# A Two-Helix Minibinder Against Rps11: Reading an Interface Through Substitutions

The target is Rps11, a protein of the small ribosomal subunit, here from an unclassified apicomplexan; the sequence may cover only one domain.

Target sequence: MNIHITPINLVIKFNNKNIFITIVNTVLNKVLGVYSCGSCGFKGRRKNSPFAASQLAKKVALKLLSAGYFYCNISFNGISSHRYIILNTLIKTSLKDKNLTLVSIKDTTSVPFNGCRPSKRKSR

The binder is a 67-residue minibinder.

Starting design: PPSEEEKIRYKARIKIIEEIMEMMREYLRRHAGDDDDDEDKEIKERLRKMLKEYSEMIKKLREKLAQ

The predicted pose of the binder on its target:
């Protein structure tokens, strides 16, 4: 097992149908993996359920621990009550008595002008 | 008694747990007056349970620091 000192970045995106977790290595500036509730076998409305969120987070946590990543930064994009389920699962999941250590938690849900849908059209 | 490295890790873990707890408290404050359906009631109950669990986790970590 290789142990990585540099924190891995987890970008957690919510939409009204699904939850995505993207594993990003900032040193390499590469996406190492993308996981979703669909990739965990959930379908339809179940992709946005509390159980799906916990299973997705557990899968990601185990994947990181097995690869030797014990430090991570969390970045949330999107509003969801499932944030807390994901955080809870991440801090509680262990592999052979090793846990993830969260270094920081940030919310990137803010809507910058260049990244948002246009507001109301035609009513200027 | 824990090493200096372990103390740094315990303090960092306490800090992040406290940050998560504040996020959960803020959610409960913002939605305190909502007309909750069953799903919303379950979410709030889960957050209250997690706040209790996290408070106990912090107590245990502080006990380890105080050795």

Two binder helices lay against one face of the target. That face combines a target helix running from about Ser81 to Lys92, a loop from Asn99 to Val103, and the strand residues Ser104 and Ile105.

Binder helix 1 supplied a greasy stripe. Ile16 met target Leu102 and Ile105, Ile20 met Leu87 and Ile105, and Met23 and Met24 lay against Tyr84. At its edge, the side chain of binder Arg13 hydrogen-bonded to the backbone of target Ile91.

Binder helix 2 covered the target helix. Its Ile43 touched Ser81, Arg46 touched Ile85, Leu47 and Met50 lay against Tyr84, and Met50 also reached Asn88. Further along, Glu53 formed a salt bridge with target Lys92, while Tyr54 hydrogen-bonded to Asn88 and rested on Asn88 and Ile91.

The structures and the effects on binding were all computed, taken from a structure prediction model's own assessment of the interface, and none was measured. Each design below is compared with the reference, meaning the best design so far.

1. The first design carried a single substitution in binder helix 1, E19D, and it came out behind the reference in the prediction. Glu19 sat at the rim of the interface, with only a slight contact to target Ile105. Aspartate keeps the negative charge but is shorter, so it probably reached the strand less well. The variant's own interface was not predicted clearly enough to confirm this. The starting design remained the reference.

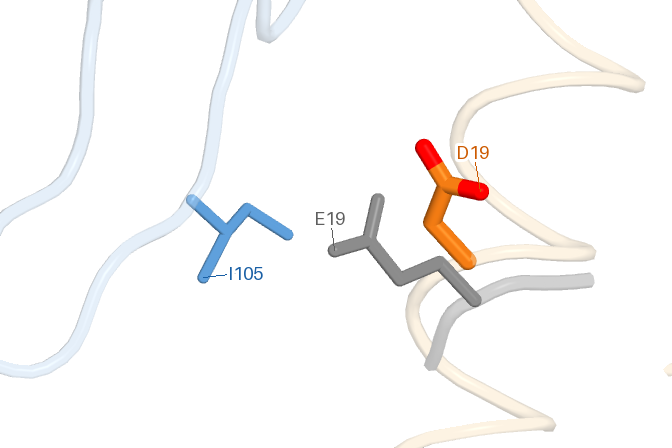
Close-up of E19D near target Ile105, with the old side chain in gray, the new one in orange and the target in blue. Here and below, any dashes link polar atoms that lie close in one sampled model; the text goes by what most predictions agree on, which may be fewer bonds.

2. R13H + E19R + R46V + Y54F changed two positions on each binder helix, and the combination was predicted to be strongly deleterious. In the reference, Arg13 bonded to the backbone of target Ile91, Arg46 lay against Ile85, and Tyr54 bonded to Asn88. Phenylalanine keeps the ring of tyrosine but lacks its hydroxyl, so a polar contact to Asn88 was probably lost. With four changes and no reliable placement of the variant, the blame cannot be divided. The reference was unchanged.

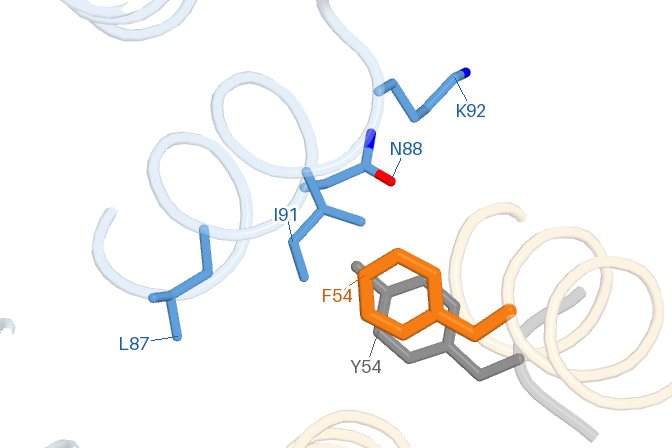
Close-up of Y54F beside target Leu87, Asn88, Ile91 and Lys92.

3. A12I enlarged one side chain near the start of binder helix 1, and predicted affinity increased. Ala12 had made no lasting contact with the target; Ile12 lay against Thr101 in the target loop. The likely benefit was extra nonpolar surface where alanine had been too small to reach. There was a cost, since Arg13 lost its bond to the backbone of Ile91 and Tyr54 its contact with the same residue. The design with Ile12 became the reference.

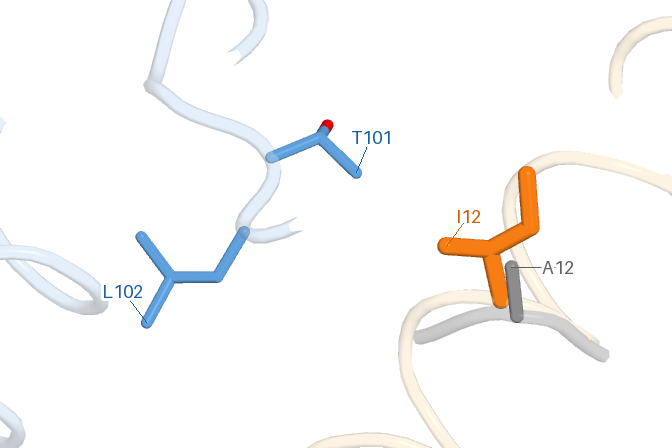
Close-up of A12I near target Thr101 and Leu102.

4. I12L + I16Y altered two neighboring contact positions on binder helix 1 and was predicted to be severely damaging. The contacts do not explain this. Leu12 still touched target Thr101, and Tyr16 met Ile91, Thr101 and Leu102 and hydrogen-bonded to the backbone of Leu100. Tyr16 did give up the contacts Ile16 had made with Ser104 and Ile105, but the binder's Arg13, Ile20 and Tyr54 all gained contacts with Ile91. More listed contacts did not mean a better prediction. The reference kept Ile12 and Ile16.

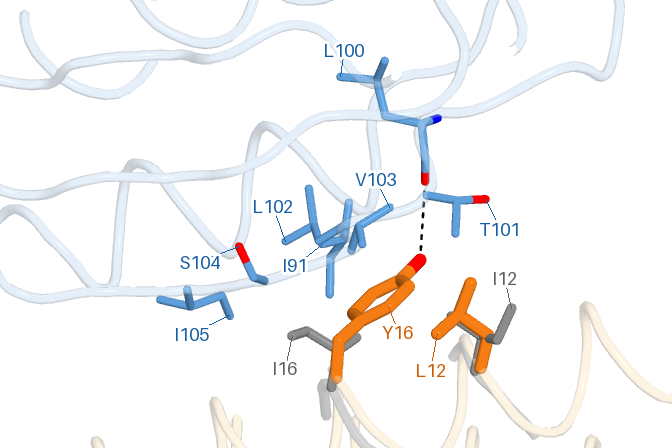
Close-up of I12L and I16Y against target Ile91 and the stretch from Leu100 to Ile105.

5. M23Q + Y54F touched one residue on each binder helix, and the pair fell far behind the reference in the prediction. Met23 had rested on target Tyr84 and Ile105, with its backbone also hydrogen-bonded to Tyr84, while Tyr54 had bonded to Asn88. Glutamine is polar, and probably suited that nonpolar surroundings less well than methionine. The model gave no dependable view of the new interface, and the two effects cannot be separated. The reference stood.

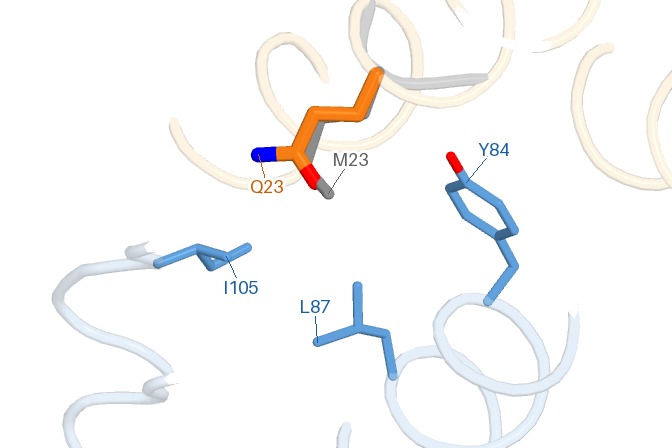
Close-up of M23Q, laid onto the earlier design's pose, near target Tyr84, Leu87 and Ile105.

6. Y54I, on its own in binder helix 2, was predicted to be highly deleterious. Because nothing else changed, the loss belongs to this position. Tyr54 had hydrogen-bonded to target Asn88. Isoleucine is nonpolar and cannot replace that bond through its side chain, which is the likely reason for the drop, although the variant's contacts could not be read with confidence. Tyr54 was retained in the reference.

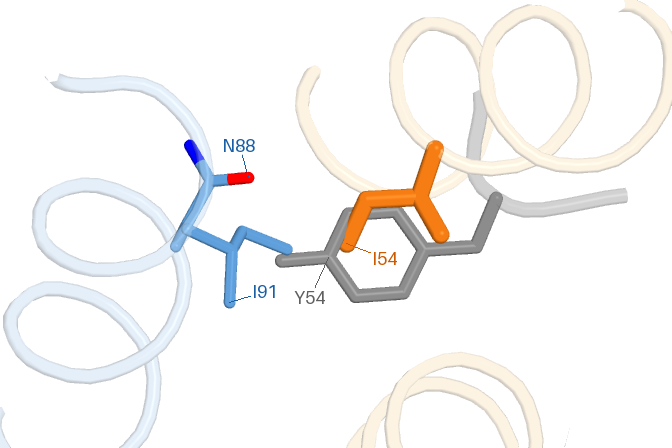
Close-up of Y54I near target Asn88 and Ile91.

7. M24A + Y27E + D40S + E53Q spread four substitutions over both binder helices, and predicted affinity decreased sharply. In the reference, Met24 covered target Tyr84 and Tyr27 grazed it, while Asp40 and Glu53 formed salt bridges with Lys120 and Lys92. The set trimmed nonpolar surface and removed two negative charges facing lysines, so a weaker fit is a reasonable inference. No single change can be held responsible, and the new interface was left unresolved. The reference was not replaced.

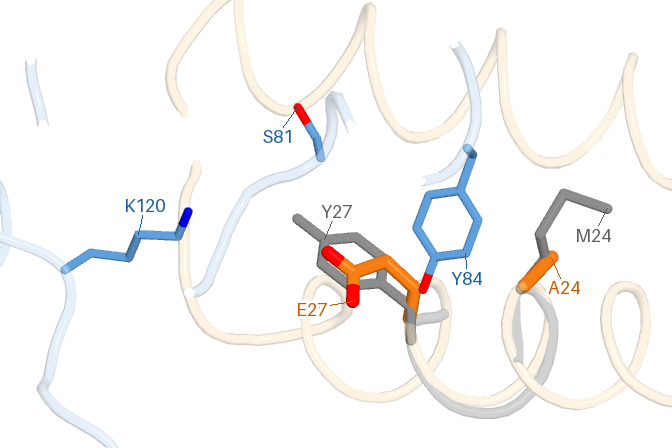
Close-up of M24A and Y27E, laid onto the earlier design's pose, with target Ser81, Tyr84 and Lys120.

8. Y54E, again a single substitution in binder helix 2, came out far behind in the prediction. Tyr54 had bonded to target Asn88 with Ile91 close by. Glutamate can form hydrogen bonds, but it lacks a ring and brings a negative charge, probably a poor match beside isoleucine. As with isoleucine at this position, the modelled interface was too uncertain to list new contacts. The reference still carried tyrosine.

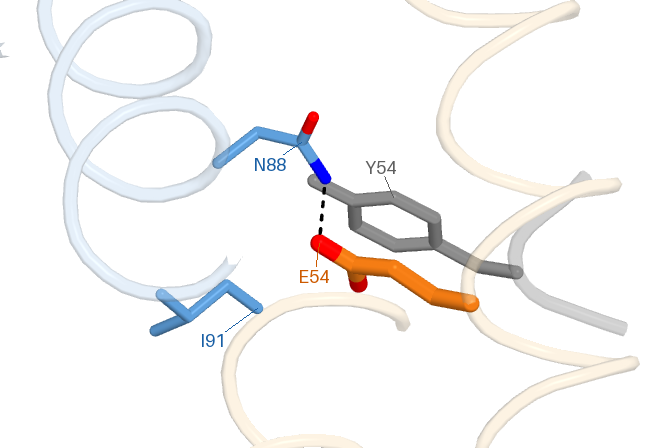
Close-up of Y54E near target Asn88 and Ile91.

9. I43R + M50W changed two contact positions on binder helix 2, and the pair was predicted to be highly advantageous. Arg43 stayed against target Ser81, where Ile43 had been. Trp50 kept the contacts of Met50 with Tyr84 and Asn88 and added Ile85; tryptophan's larger aromatic surface probably helped it cover more of the target helix. Tyr54 regained its contact with Ile91, while Asp40 lost its salt bridge with Lys120. The two substitutions were not tested apart, so the credit is shared. This design became the reference.

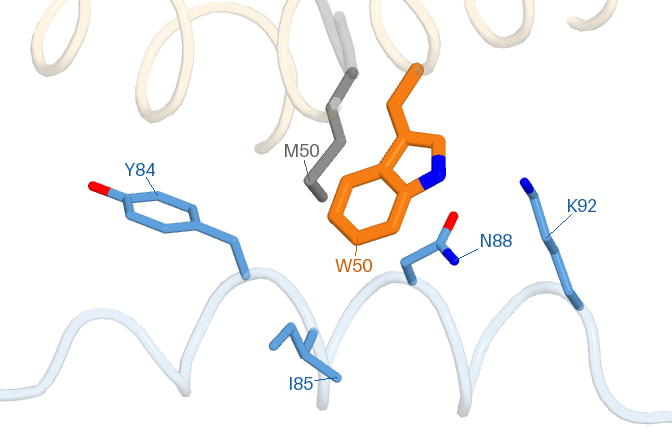
Close-up of M50W over target Tyr84, Ile85, Asn88 and Lys92.

10. Y10F removed a hydroxyl near the start of binder helix 1 and was predicted to be neutral. Neither Tyr10 nor Phe10 made a lasting contact with the target. A small change in polarity away from the interface would be expected to matter little. The reference was kept as it was, with Tyr10.

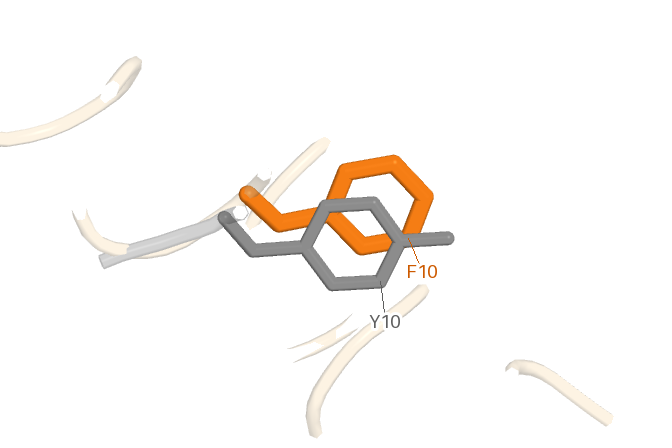
Close-up of Y10F, where no target residue is close enough to be drawn.

11. I20W + R43N + W50I + Y54I replaced four contact residues, one on binder helix 1 and three on helix 2, and was predicted to be severely deleterious. Ile20 had sat among target Leu87, Ile91 and Ile105; Arg43 had touched Ser81; Trp50 had covered Tyr84, Ile85 and Asn88; and Tyr54 had met Asn88 and Ile91. Y54I had already proved costly alone in an earlier reference, so it may well have contributed. The shares of the other three remain unknown, as does the arrangement of the new interface. The reference was unaltered.

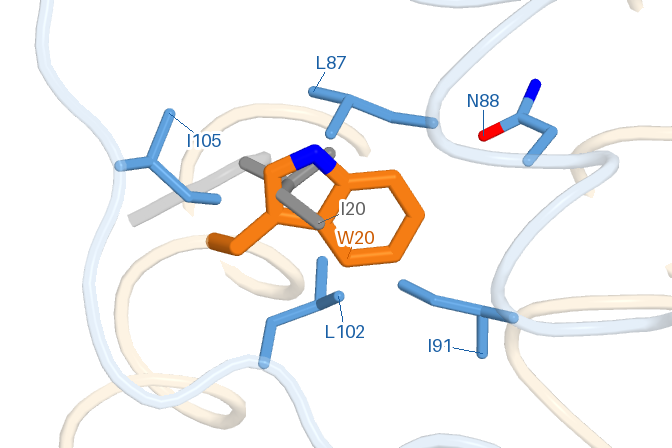
Close-up of I20W near target Leu87, Asn88, Ile91, Leu102 and Ile105.

12. E26L + Y54T paired a helix 1 position that did not touch the target with a helix 2 position that did, and predicted affinity fell steeply. Glu26 had no lasting target contact, whereas Tyr54 bonded to Asn88 and lay on Ile91. Threonine keeps a hydroxyl but is much smaller and has no ring, so it probably could not fill tyrosine's place. The part played by E26L is unknown, and the variant's contacts were not resolved. Tyr54 stayed in the reference.

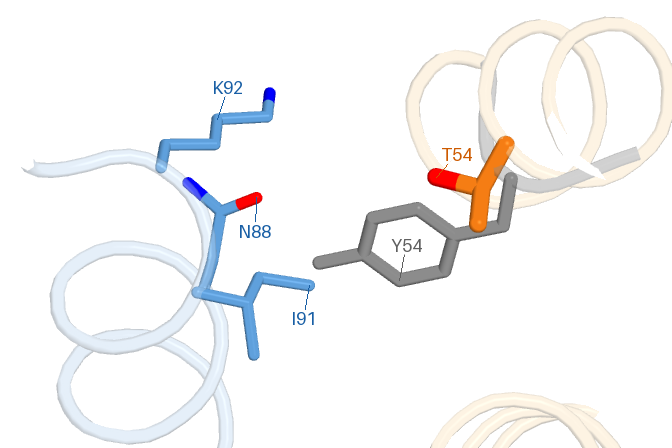
Close-up of Y54T, laid onto the earlier design's pose, near target Asn88, Ile91 and Lys92.

13. E5V + R43Y + L47K + E53T made one change near the start of the binder and three along helix 2, and was predicted to be very damaging. Glu5 was clear of the target, but Arg43 touched Ser81, Leu47 lay against Tyr84, and Glu53 paired with Lys92. Losing a negative charge opposite a lysine is one plausible source of harm. The four effects cannot be untangled, and the model offered no trustworthy picture of the altered interface. The reference remained in place.

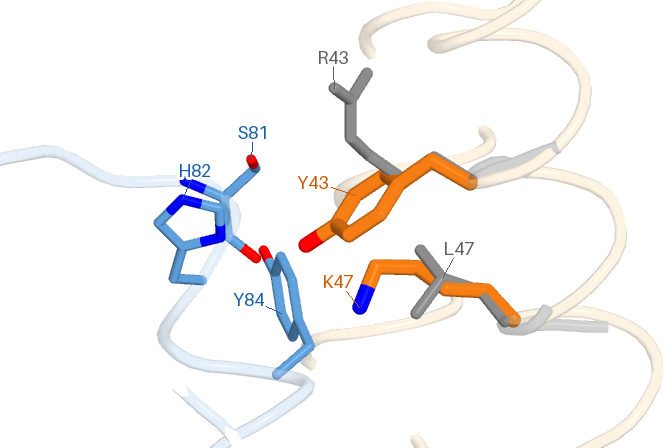
Close-up of R43Y and L47K, laid onto the earlier design's pose, near target Ser81, His82 and Tyr84.

14. K15R + M24I + R30E + K52R combined three changes on binder helix 1 with one on helix 2, and the set came out ahead in the prediction. The side chain of Arg15 hydrogen-bonded to the backbone of target Val103, where Lys15 had made no lasting contact. Ile24 held the place of Met24 against Tyr84, and Ile16 gained a contact with Val103. Positions 30 and 52 touched nothing on the target before or after. The new polar contact from Arg15 may have helped, but no variant isolates it. This design became the reference.

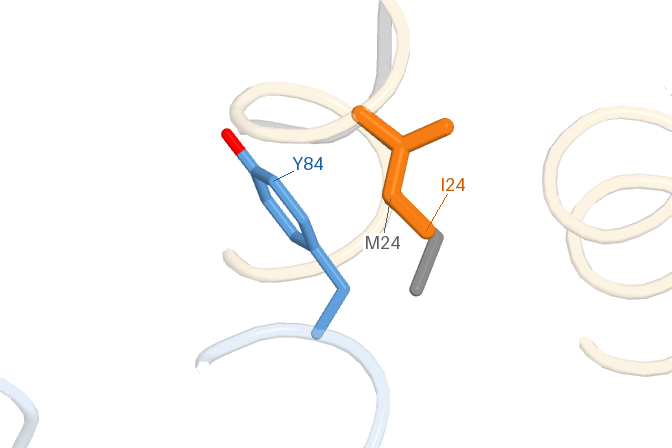
Close-up of M24I against target Tyr84.

15. R13K exchanged one positive side chain for another on binder helix 1, and the prediction showed no real difference. In this reference, the side chain of Arg13 bonded to the backbone of target Leu100. Lys13 instead bonded to Asn99 and lay against Thr101. Both residues are long and positively charged, which probably let either find a polar partner in the loop. The reference kept Arg13.

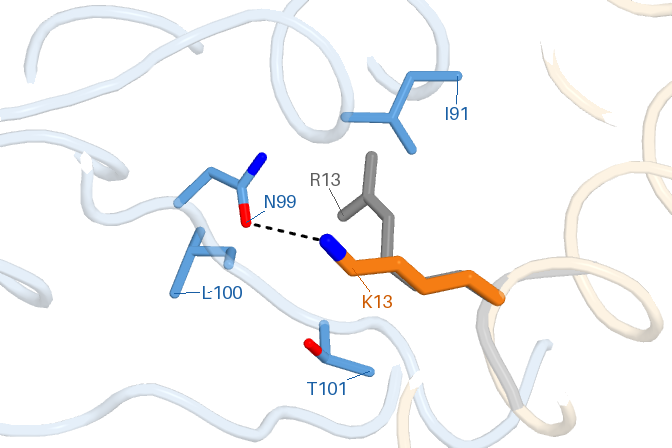
Close-up of R13K near target Ile91, Asn99, Leu100 and Thr101.

16. D40I + R62E altered two positions on binder helix 2, and together they were predicted to be tolerated, leaving affinity about level. Neither residue had a lasting contact with the target in this reference, and neither replacement gained one. That absence of contact probably explains the flat result, even though each substitution changed the charge. The reference was retained.

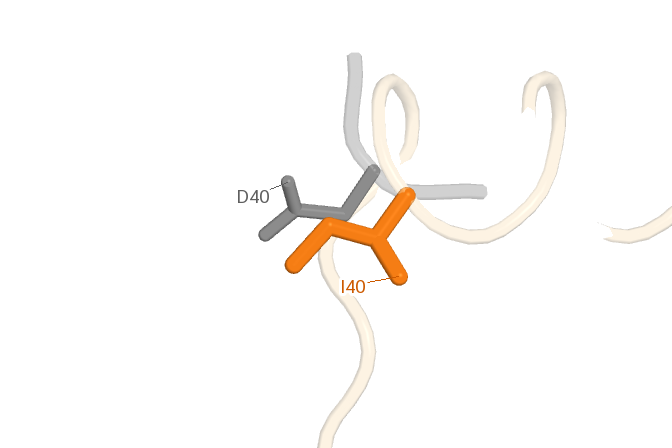
Close-up of D40I, where no target residue is close enough to be drawn.

17. E19Q returned to the rim position on binder helix 1 and was predicted to be neutral. Glu19 had only a slight contact with target Ile105, while the side chain of Gln19 hydrogen-bonded to that residue's backbone. Glutamine matches glutamate closely in size, which may be why the swap was accepted. The additional bond brought no predicted gain. Glu19 stayed in the reference.

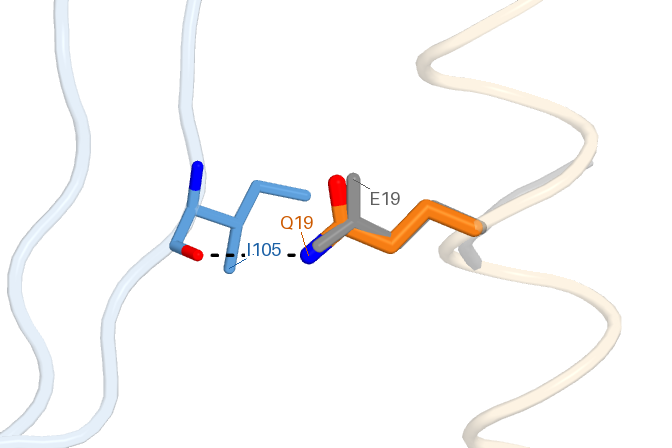
Close-up of E19Q beside target Ile105.

18. E19Q + E45K joined the same rim substitution to a charge reversal on binder helix 2, and the result matched the reference in the prediction. Gln19 again bonded to the backbone of target Ile105 and now rested on it as well. Position 45 had no lasting target contact with either residue. Arg13 lost its bond to the backbone of Leu100, which may have offset the gain at position 19. The reference did not change.

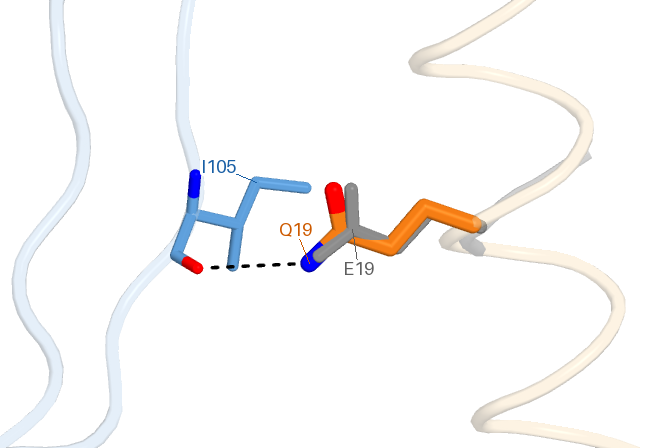
Close-up of E19Q, from the design that also carried E45K, beside target Ile105.

19. R13K + E19Q brought together two helix 1 substitutions already seen singly, and predicted affinity was again essentially unchanged. Lys13 bonded to target Asn99 and lay against Thr101, and Gln19 bonded to the backbone of Ile105, just as each had done alone. Two exchanges that were neutral apart were neutral together, with no sign that one strengthened the other. The reference held.

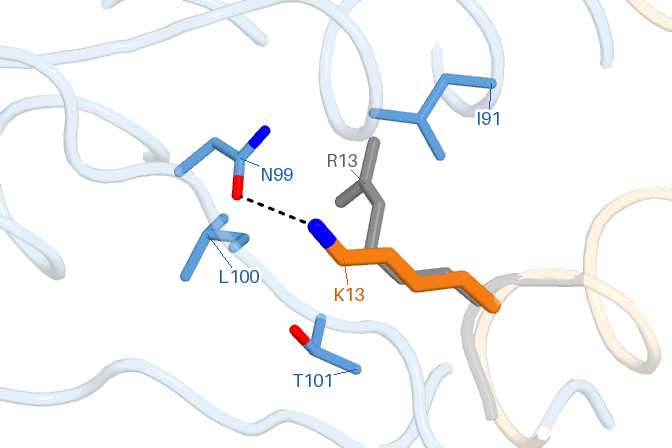
Close-up of R13K, from the design that also carried E19Q, near target Ile91, Asn99, Leu100 and Thr101.

The best design overall was therefore the one from paragraph 14. It differs from the starting design by A12I, K15R, M24I, R30E, I43R, M50W and K52R, and its predicted affinity is far higher.

Final design: PPSEEEKIRYKIRIRIIEEIMEMIREYLREHAGDDDDDEDKERKERLRKWLREYSEMIKKLREKLAQ

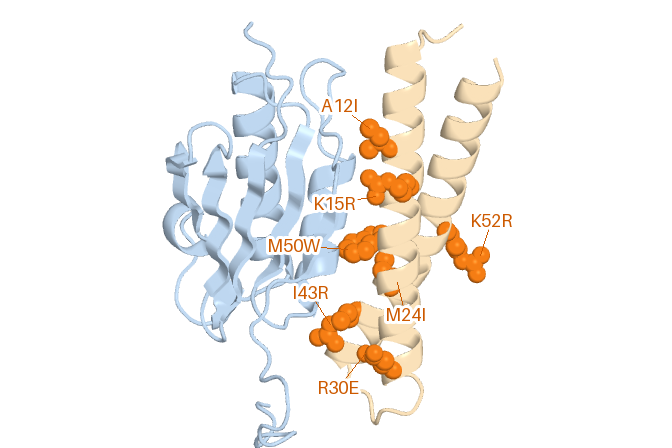
The whole final complex, with the target in pale blue, the binder in pale orange and the side chains that differ from the starting design as orange spheres.

What does this target want from a binder? The predictions favor a nonpolar stripe on binder helix 1, facing target Tyr84, Leu87, Ile91 and the segment from Thr101 to Ile105. Isoleucine at position 12 is the best supported part, since it beat alanine on its own. Isoleucine at 16 and 20, methionine at 23 and isoleucine at 24 complete the stripe. Polar or larger replacements at 16, 20 and 23 appeared only in combinations that failed, so they are best avoided but not individually condemned.

Around that stripe, long polar side chains suit the exposed backbone of the target loop and strand. Arginine or lysine served at position 13, and arginine at 15 came with an improved set. Position 19 accepted glutamate or glutamine, while the shorter aspartate was worse in the starting design.

On binder helix 2, tyrosine at position 54 is the clearest requirement. Isoleucine and glutamate each failed there alone, and phenylalanine and threonine failed in company. The predictions favor a side chain offering both a ring and a polar group to Asn88 and Ile91. Tryptophan at 50, over Tyr84, Ile85 and Asn88, and arginine at 43, beside Ser81, arrived together with a large gain, so their separate worth is unknown. Leucine at 47 and glutamate at 53, opposite Lys92, are sensible to keep, though they were changed only within larger failing sets.

Positions 10, 40, 45 and 62 lie off the final interface and tolerated the changes made in the later references, which leaves them open for other needs. Finally, a longer list of contacts is no guarantee: the I12L + I16Y pair gained several and was still predicted to bind far worse.